# Substitutions in a nanobody against cold shock protein CspA

The nanobody covers a patch of β-strands and adjoining loops on the major cold shock protein CspA from Bacillales. This surface offers a tryptophan, an isoleucine and a lysine for packing, along with several acidic side chains.

Target sequence: MRHDIRGVCKIYDDVEGWGWISIEGEADVWVHFSSIQMDGFKSLTIGEAVSFDLEENPDLKEQSRRAVNVKKLAKFT

Starting nanobody sequence: EVQLLESGGGEVQPGGSLRLSCAASGFTFSDYLFSWYRQAPGKQREWVSTILRSGFTAYAESVKGRFTISRDNAKNTLYLQMSSLRAEDTAVYYCATVESRRAGGLSESDMDYWGQGTLVTVKP

Here is the predicted structure of the unmutated complex.
Amino acid sequence: MRHDIRGVCKIYDDVEGWGWISIEGEADVWVHFSSIQMDGFKSLTIGEAVSFDLEENPDLKEQSRRAVNVKKLAKFT
Amino acid sequence: EVQLLESGGGEVQPGGSLRLSCAASGFTFSDYLFSWYRQAPGKQREWVSTILRSGFTAYAESVKGRFTISRDNAKNTLYLQMSSLRAEDTAVYYCATVESRRAGGLSESDMDYWGQGTLVTVKP
Repeated sequence: MRHDIRGVCKIYDDVEGWGWISIEGEADVWVHFSSIQMDGFKSLTIGEAVSFDLEENPDLKEQSRRAVNVKKLAKFT
Repeated sequence: EVQLLESGGGEVQPGGSLRLSCAASGFTFSDYLFSWYRQAPGKQREWVSTILRSGFTAYAESVKGRFTISRDNAKNTLYLQMSSLRAEDTAVYYCATVESRRAGGLSESDMDYWGQGTLVTVKP
């Protein structure tokens, strides 16, 4: 597992509870709401910067690249 | 048999508009997310836009505010409305799709099915 990867929310579906994070120069990463570290309703916003651990080839599903321990980063200005 | 067929390409003046369509068959349209990609001559194919089964949309920064993706689940058709077209928008435009629950990402390697493309030419 690769740690402390930075990415940007590409799109997130609040109805389905998952979405995708873009990483510069790499394939997209799938994120499930249960991996988002925040209080209340867990979601991401398009363009939001995040850090996460990249888990590859998970046992369960067809999404082979998953973001875990996803944390929202402070807004850039 | 899965088929995606793009149409609506053509020549247009700078600042003009075109609407692309992608007619789909051979699968349950509403279970799929759809993306548009484009490939300019001599360049790699690039992501343009995605629409999820829920109707959520995302756009590449280069087209944001000028292009609008939409879907009509009743007609099994995906659309791309392009406006304020520029010379750099000249490309072959492709629609592509993958079942939403199987999608690992929104890159071209994540798509299962592709159309053959429709050419958009923005005259200088």

All structures and binding outcomes here come from computation, with no experimental measurement. Numbering is sequential along each chain and follows no antibody scheme.

In the starting model, the binder's CDR2 lies against target Ile11 and Asp13, and its Arg53 forms a salt bridge with target Glu16. All three CDRs meet target Trp20, while CDR3 also reaches target Lys10, Asp28, Glu62 and Gln63. Each trial alters the best design so far, and only improvements are carried forward.

## Trial 1: Gly104Leu

The binder's Gly104, in CDR3, makes a backbone hydrogen bond to target Trp20. What Gly104Leu does is reduce predicted binding. The variant has no reliable pose, so its contacts are unknown, but the loop may need glycine's small size or backbone freedom.

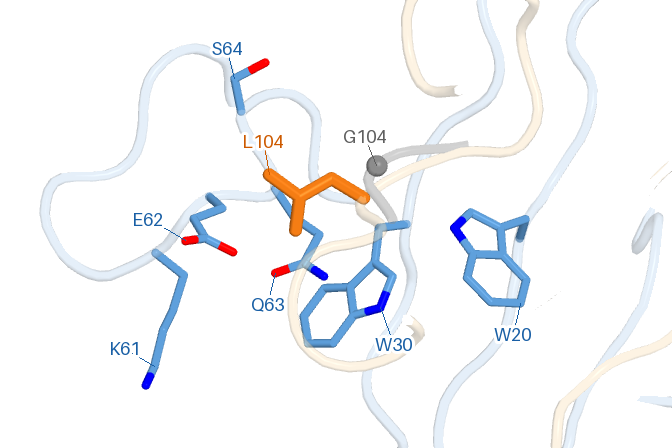
Gly104Leu laid onto the earlier pose near target Trp20, Trp30 and Gln63, with the old side chain gray, the new one orange and target residues blue. These views use one predicted model apiece and draw its polar contacts as dashes; only those that persist from model to model count as bonds in the text.

## Trial 2: Leu52Phe

Leu52, in CDR2, rests against target Ile11, Asp13 and Trp20. Following Leu52Phe, the nanobody is expected to bind far less tightly. The model cannot place it with confidence. A rigid aromatic ring is plausibly too large for the space among these residues.

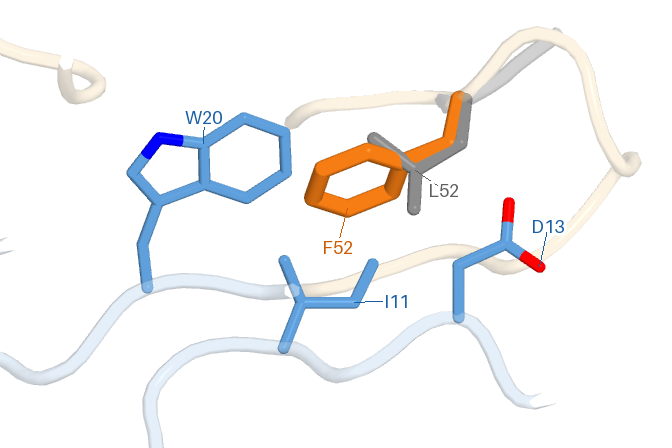
Leu52Phe laid onto the earlier pose, with target Ile11, Asp13 and Trp20.

## Trial 3: Phe56Val

Consider Phe56Val, which replaces a CDR2 ring lying against target Ile11 and Asp13. It helps predicted binding and is carried forward. Valine keeps the contact with Ile11 and gives up the one with Asp13. A compact hydrophobic group may serve the isoleucine well enough without crowding the neighbouring carboxylate.

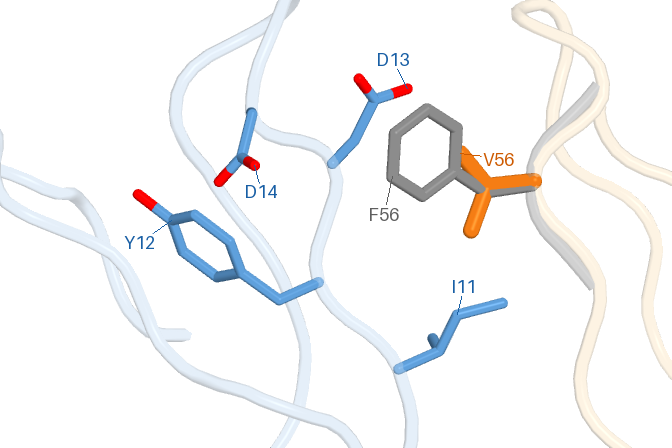
Phe56Val beside target Ile11, Tyr12, Asp13 and Asp14.

## Trial 4: Arg101Ser

Arg101, in CDR3, forms a backbone hydrogen bond with target Gln63. In the Arg101Ser variant, modelled binding is about as strong as in the best design so far. Serine makes the same bond, which suggests that the long, charged side chain adds little. Arginine stays.

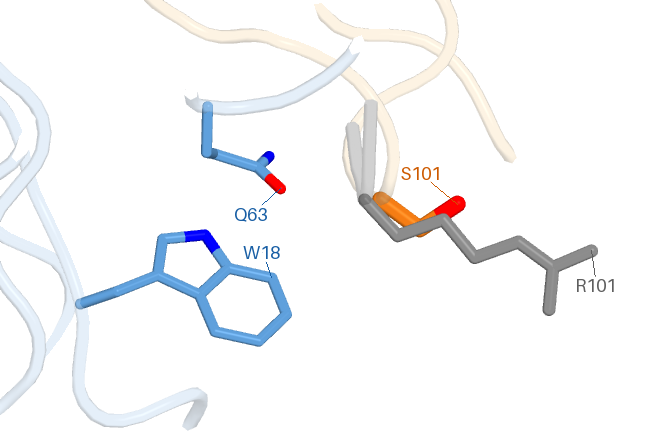
Arg101Ser with target Trp18 and Gln63.

## Trial 5: Ser107Gly

Ser107, in CDR3, hydrogen-bonds to target Asp28 in the starting model, but in the Phe56Val design it only grazes target Ala27 and Asp28. Set against the best design so far, the Ser107Gly variant is predicted to bind more tightly. Glycine merely brushes Asp28, so the contacts do not explain the gain, though its flexibility may ease the loop's fit. Phe56Val+Ser107Gly is carried forward.

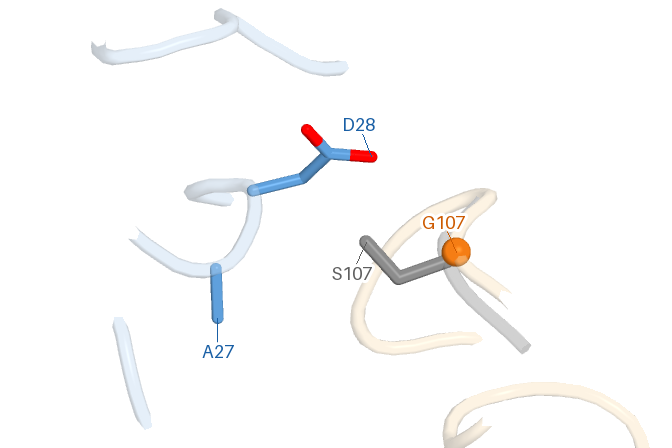
Ser107Gly beside target Ala27 and Asp28.

## Trial 6: Leu106Val

Leu106, in CDR3, packs against target Lys10, Ile11 and Trp20 and makes a backbone hydrogen bond to target Asp28. By the model's reckoning, Leu106Val gives a weaker binder than the best design so far. All those contacts persist, and binder Thr50 gains one with Ile11. The cause is therefore unclear, although the shorter valine may fill the space less snugly.

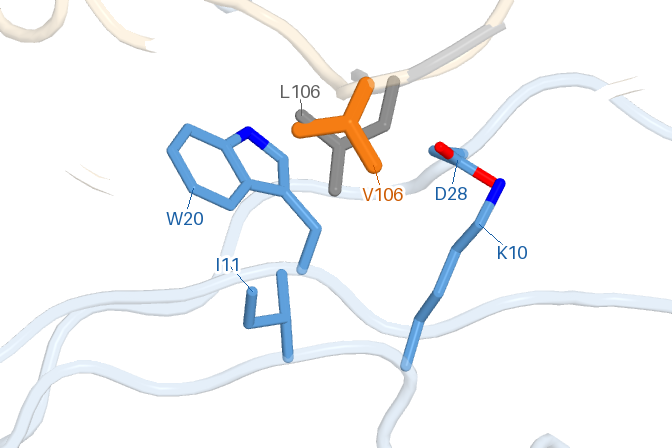
Leu106Val among target Lys10, Ile11, Trp20 and Asp28.

## Trial 7: Leu106Tyr

Tyrosine now replaces the same binder leucine, which lies against target Lys10, Ile11 and Trp20. The effect of Leu106Tyr is to cut predicted binding sharply. No dependable pose emerges, but a broad ring with a polar tip probably fits this site poorly.

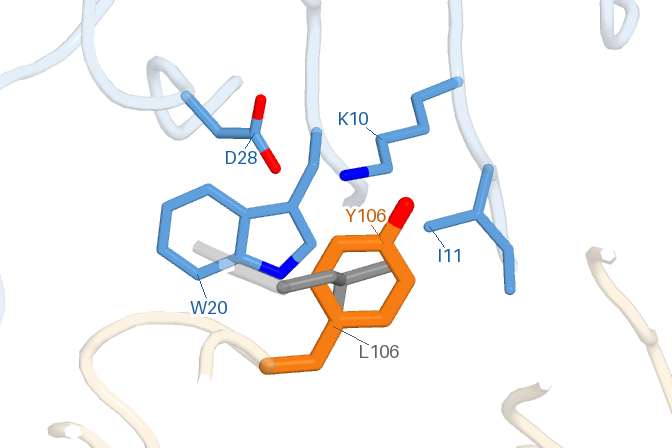
Leu106Tyr with target Lys10, Ile11, Trp20 and Asp28.

## Trial 8: Gly104Arg

This substitution adds a long, positive side chain where CDR3 has a backbone hydrogen bond to target Trp20. Following Gly104Arg, the nanobody is predicted to bind less tightly. That bond survives, but binder Arg101 loses its backbone bond to target Gln63, and binder Arg102 stops packing against target Glu62. As leucine also fares worse, added bulk here may distort the loop regardless of charge.

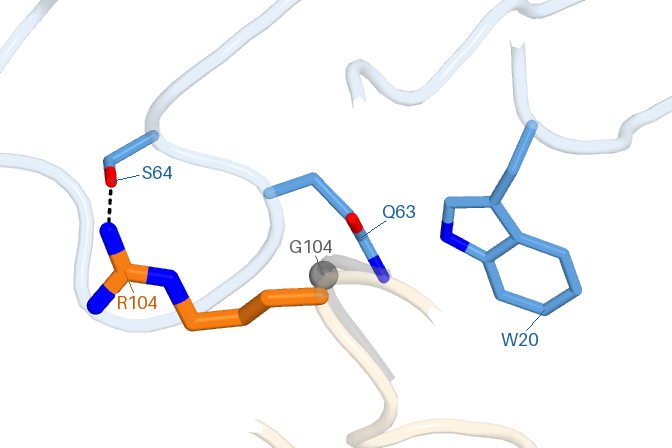
Gly104Arg near target Trp20, Gln63 and Ser64.

## Trial 9: Gly107Pro

Take Gly107Pro, at the CDR3 position that lightly touches target Asp28. It hurts predicted binding severely. Proline still grazes Asp28, but the neighbouring binder Leu106 loses its backbone hydrogen bond to that residue. Binder Asp110 also no longer sits near the like charge of Asp28, a relief that apparently cannot compensate. Proline's ring restricts the backbone and probably forces this stretch out of position.

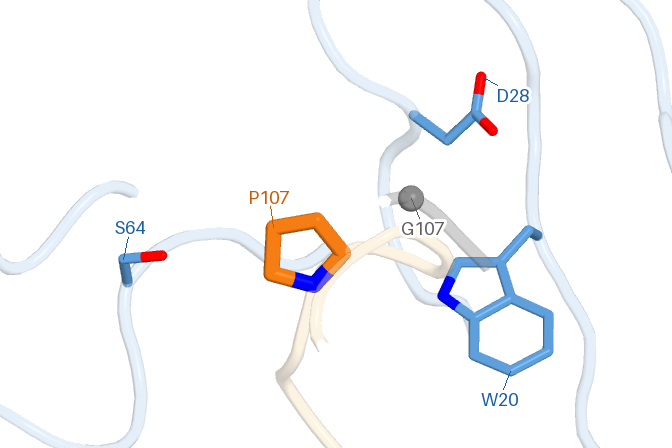
Gly107Pro near target Trp20, Asp28 and Ser64, with the old binder laid onto the new pose.

## Trial 10: Leu33Arg

Leu33, in CDR1, leans on target Trp20. In the Leu33Arg variant, computed binding is far weaker than in the best design so far. Arginine still meets the tryptophan, but binder Leu52 and Ala103 no longer pack against it. Ala103 gains packing with target Gln63, while binder Arg101 loses its backbone bond there. The long, charged side chain seems to disrupt the nonpolar cluster around the indole ring.

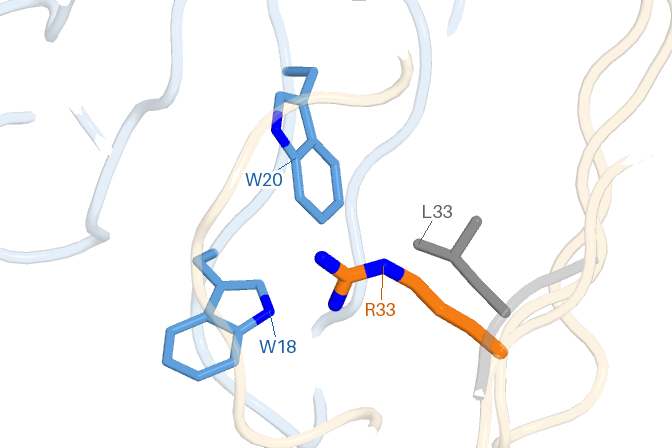
Leu33Arg beside target Trp18 and Trp20.

## Trial 11: Leu106Phe

Phenylalanine offers a larger nonpolar group where binder Leu106 meets target Lys10, Ile11 and Trp20. Compared with the best design so far, the Leu106Phe variant is predicted to bind far more weakly. It retains leucine's contacts, and binder Val56 gains one with target Asp13. However, Trp20 loses its packing with binder Leu52 and its backbone bond with binder Ala103. The ring apparently fits at its neighbours' expense.

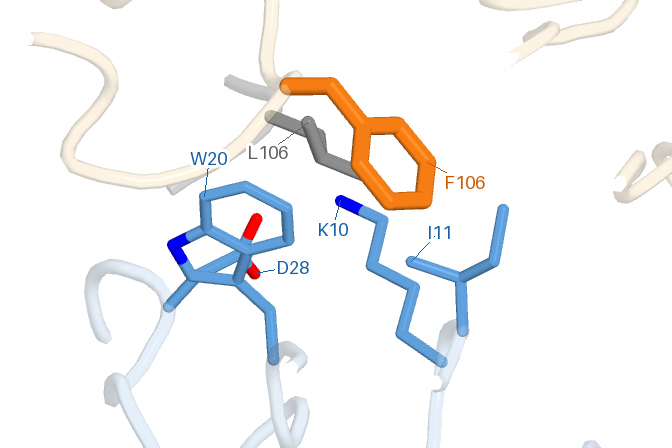
Leu106Phe among target Lys10, Ile11, Trp20 and Asp28.

## Trial 12: Leu106Lys

Lysine brings a positive charge to the same CDR3 position, where leucine packs against target Lys10, Ile11 and Trp20. The model rates Leu106Lys a weaker binder than the best design so far. Lysine only skims target Ala27, Asp28 and Ser64. Binder Thr50 and Ala58 gain contacts with target Ile11 and Ile46, respectively, but binder Leu52 parts from Trp20, and binder Arg101 and Gly104 lose their backbone bonds to the target. A charged group probably suits this nonpolar site poorly, especially beside another lysine.

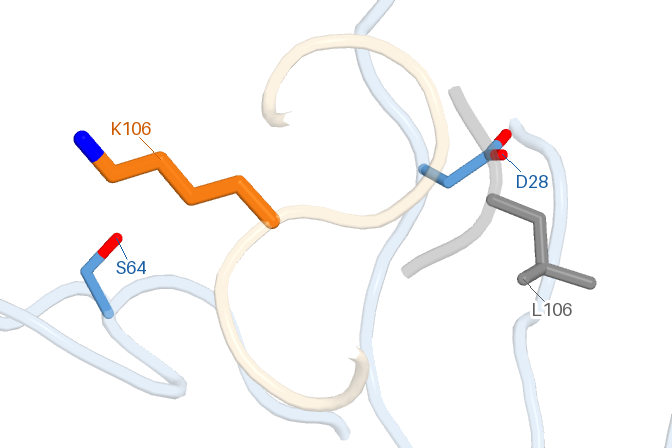
Leu106Lys near target Asp28 and Ser64, with the old binder laid onto the new pose.

## Trial 13: Leu33Asp

A short, acidic residue replaces the CDR1 leucine that touches target Trp20. What Leu33Asp does is greatly reduce predicted binding. Aspartate finds no stable contact, binder Leu52 loses its packing with target Asp13 and Trp20, and binder Arg101 loses its bond to target Gln63. New contacts from binder Val56, Ala58 and Leu106 do not make up the difference. With both charges disfavored, position 33 appears to need a nonpolar side chain.

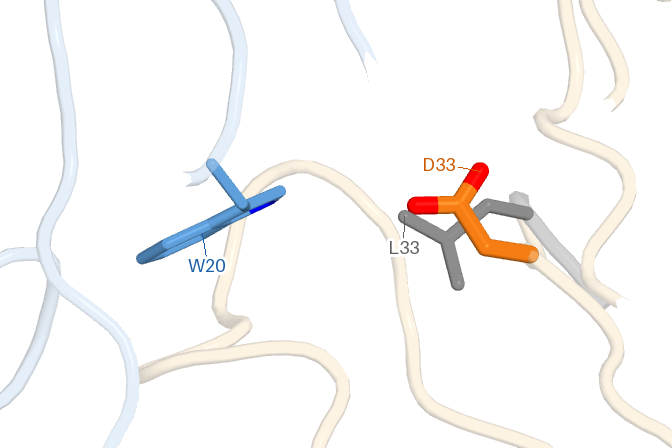
Leu33Asp with target Trp20.

## Trial 14: Leu52Asp

Aspartate is branched like the binder's Leu52, which sits against target Ile11, Asp13 and Trp20, but carries a negative charge. After Leu52Asp, the nanobody is expected to bind far less tightly. Its pose is too uncertain to give contacts. Repulsion from Asp13 and the cost of burying a charge are likely causes.

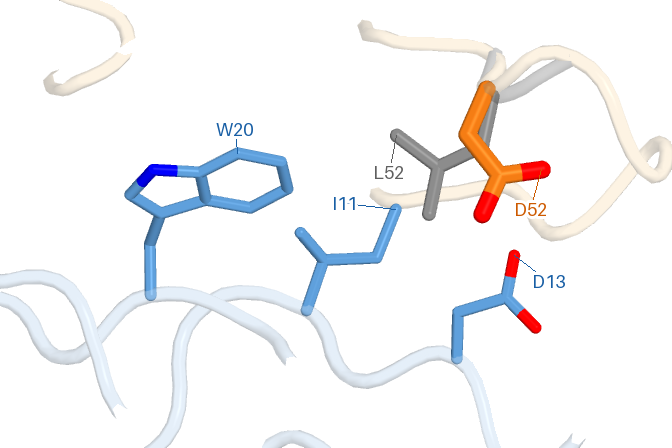
Leu52Asp laid onto the earlier pose, with target Ile11, Asp13 and Trp20.

## Trial 15: Ala58Phe

Now consider Ala58Phe, which enlarges a CDR2 methyl group resting on target Ile11. It badly hurts predicted binding, and the model settles on no trustworthy arrangement. The surfaces may approach too closely here to admit a ring.

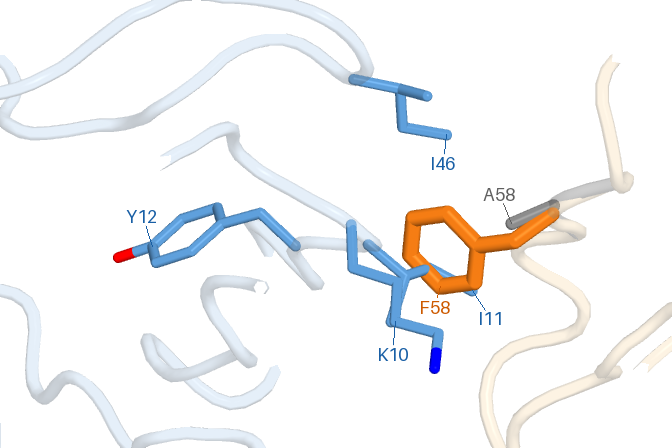
Ala58Phe laid onto the earlier pose, with target Lys10, Ile11, Tyr12 and Ile46.

## Trial 16: Leu52Tyr

Tyrosine puts a ring and a hydroxyl where binder Leu52 contacts target Ile11, Asp13 and Trp20. In the Leu52Tyr variant, modelled binding is far weaker than in the best design so far. There is no reliable pose to inspect, but the similar result with phenylalanine points to excess bulk.

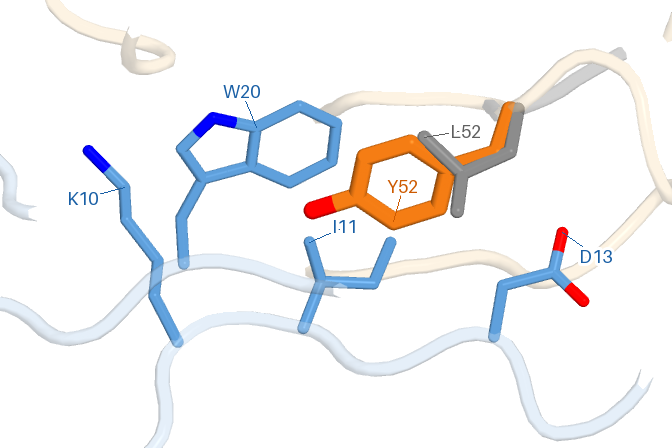
Leu52Tyr laid onto the earlier pose, with target Lys10, Ile11, Asp13 and Trp20.

## Trial 17: Leu52Thr

Threonine puts a methyl and a hydroxyl where binder Leu52 contacts target Ile11, Asp13 and Trp20. Against the best design so far, the Leu52Thr variant is predicted to bind more tightly, and the substitution is kept. Threonine gives up Trp20 but still packs against Ile11 and Asp13, and it adds a hydrogen bond to Asp13. Binder Ser54 gains contact with target Val15 and binder Val56 with Asp13, while binder Gly104 loses its backbone bond to Trp20. A small, neutral hydrogen-bond donor probably suits this partly nonpolar, partly acidic site and lets CDR2 settle closer.

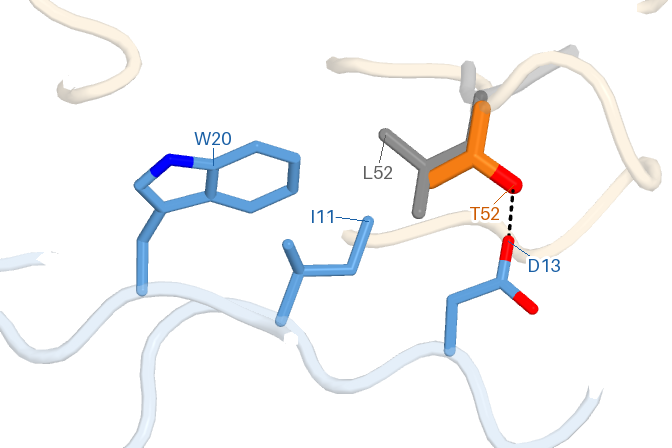
Leu52Thr beside target Ile11, Asp13 and Trp20.

## Leu52Thr+Phe56Val+Ser107Gly

The best design overall carries Leu52Thr+Phe56Val+Ser107Gly. Its predicted binding is far better than that of the starting nanobody, and its interface is modelled with moderate confidence.

Final nanobody sequence: EVQLLESGGGEVQPGGSLRLSCAASGFTFSDYLFSWYRQAPGKQREWVSTITRSGVTAYAESVKGRFTISRDNAKNTLYLQMSSLRAEDTAVYYCATVESRRAGGLGESDMDYWGQGTLVTVKP

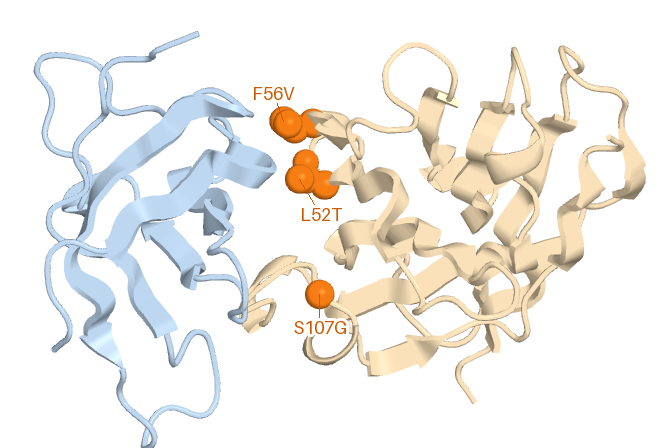
The final complex, with the target pale blue, the binder pale orange and Leu52Thr+Phe56Val+Ser107Gly marked by orange spheres.

## What this target wants from a binder

Around target Trp20, the predictions favor aliphatic side chains of closely matched size: leucine at binder positions 33 and 106, alongside binder Ala103. Either charge at 33 is costly, and at 106 leucine outranks shorter, aromatic and positively charged replacements.

Against target Ile11 and Asp13, they favor compact CDR2 residues: threonine at 52 to pack and hydrogen-bond, valine at 56 and alanine at 58. Aromatic rings fare worse at all three positions, as does an acid at 52.

In CDR3, backbone hydrogen bonds to target Trp20, Asp28 and Gln63 appear to make loop shape important. Glycine is preferred at binder positions 104 and 107, whereas 101 accepts arginine or serine. The final model also keeps binder Trp47 against target Lys10, a hydrogen bond from binder Ser54 to target Asp13, and salt bridges from binder Arg53 and Arg102 to target Glu16 and Glu62, respectively, though no trial tests these positions. Overall, the predictions favor a binder that avoids extra bulk and charge at the central packing positions, large side chains at 104 and proline at 107.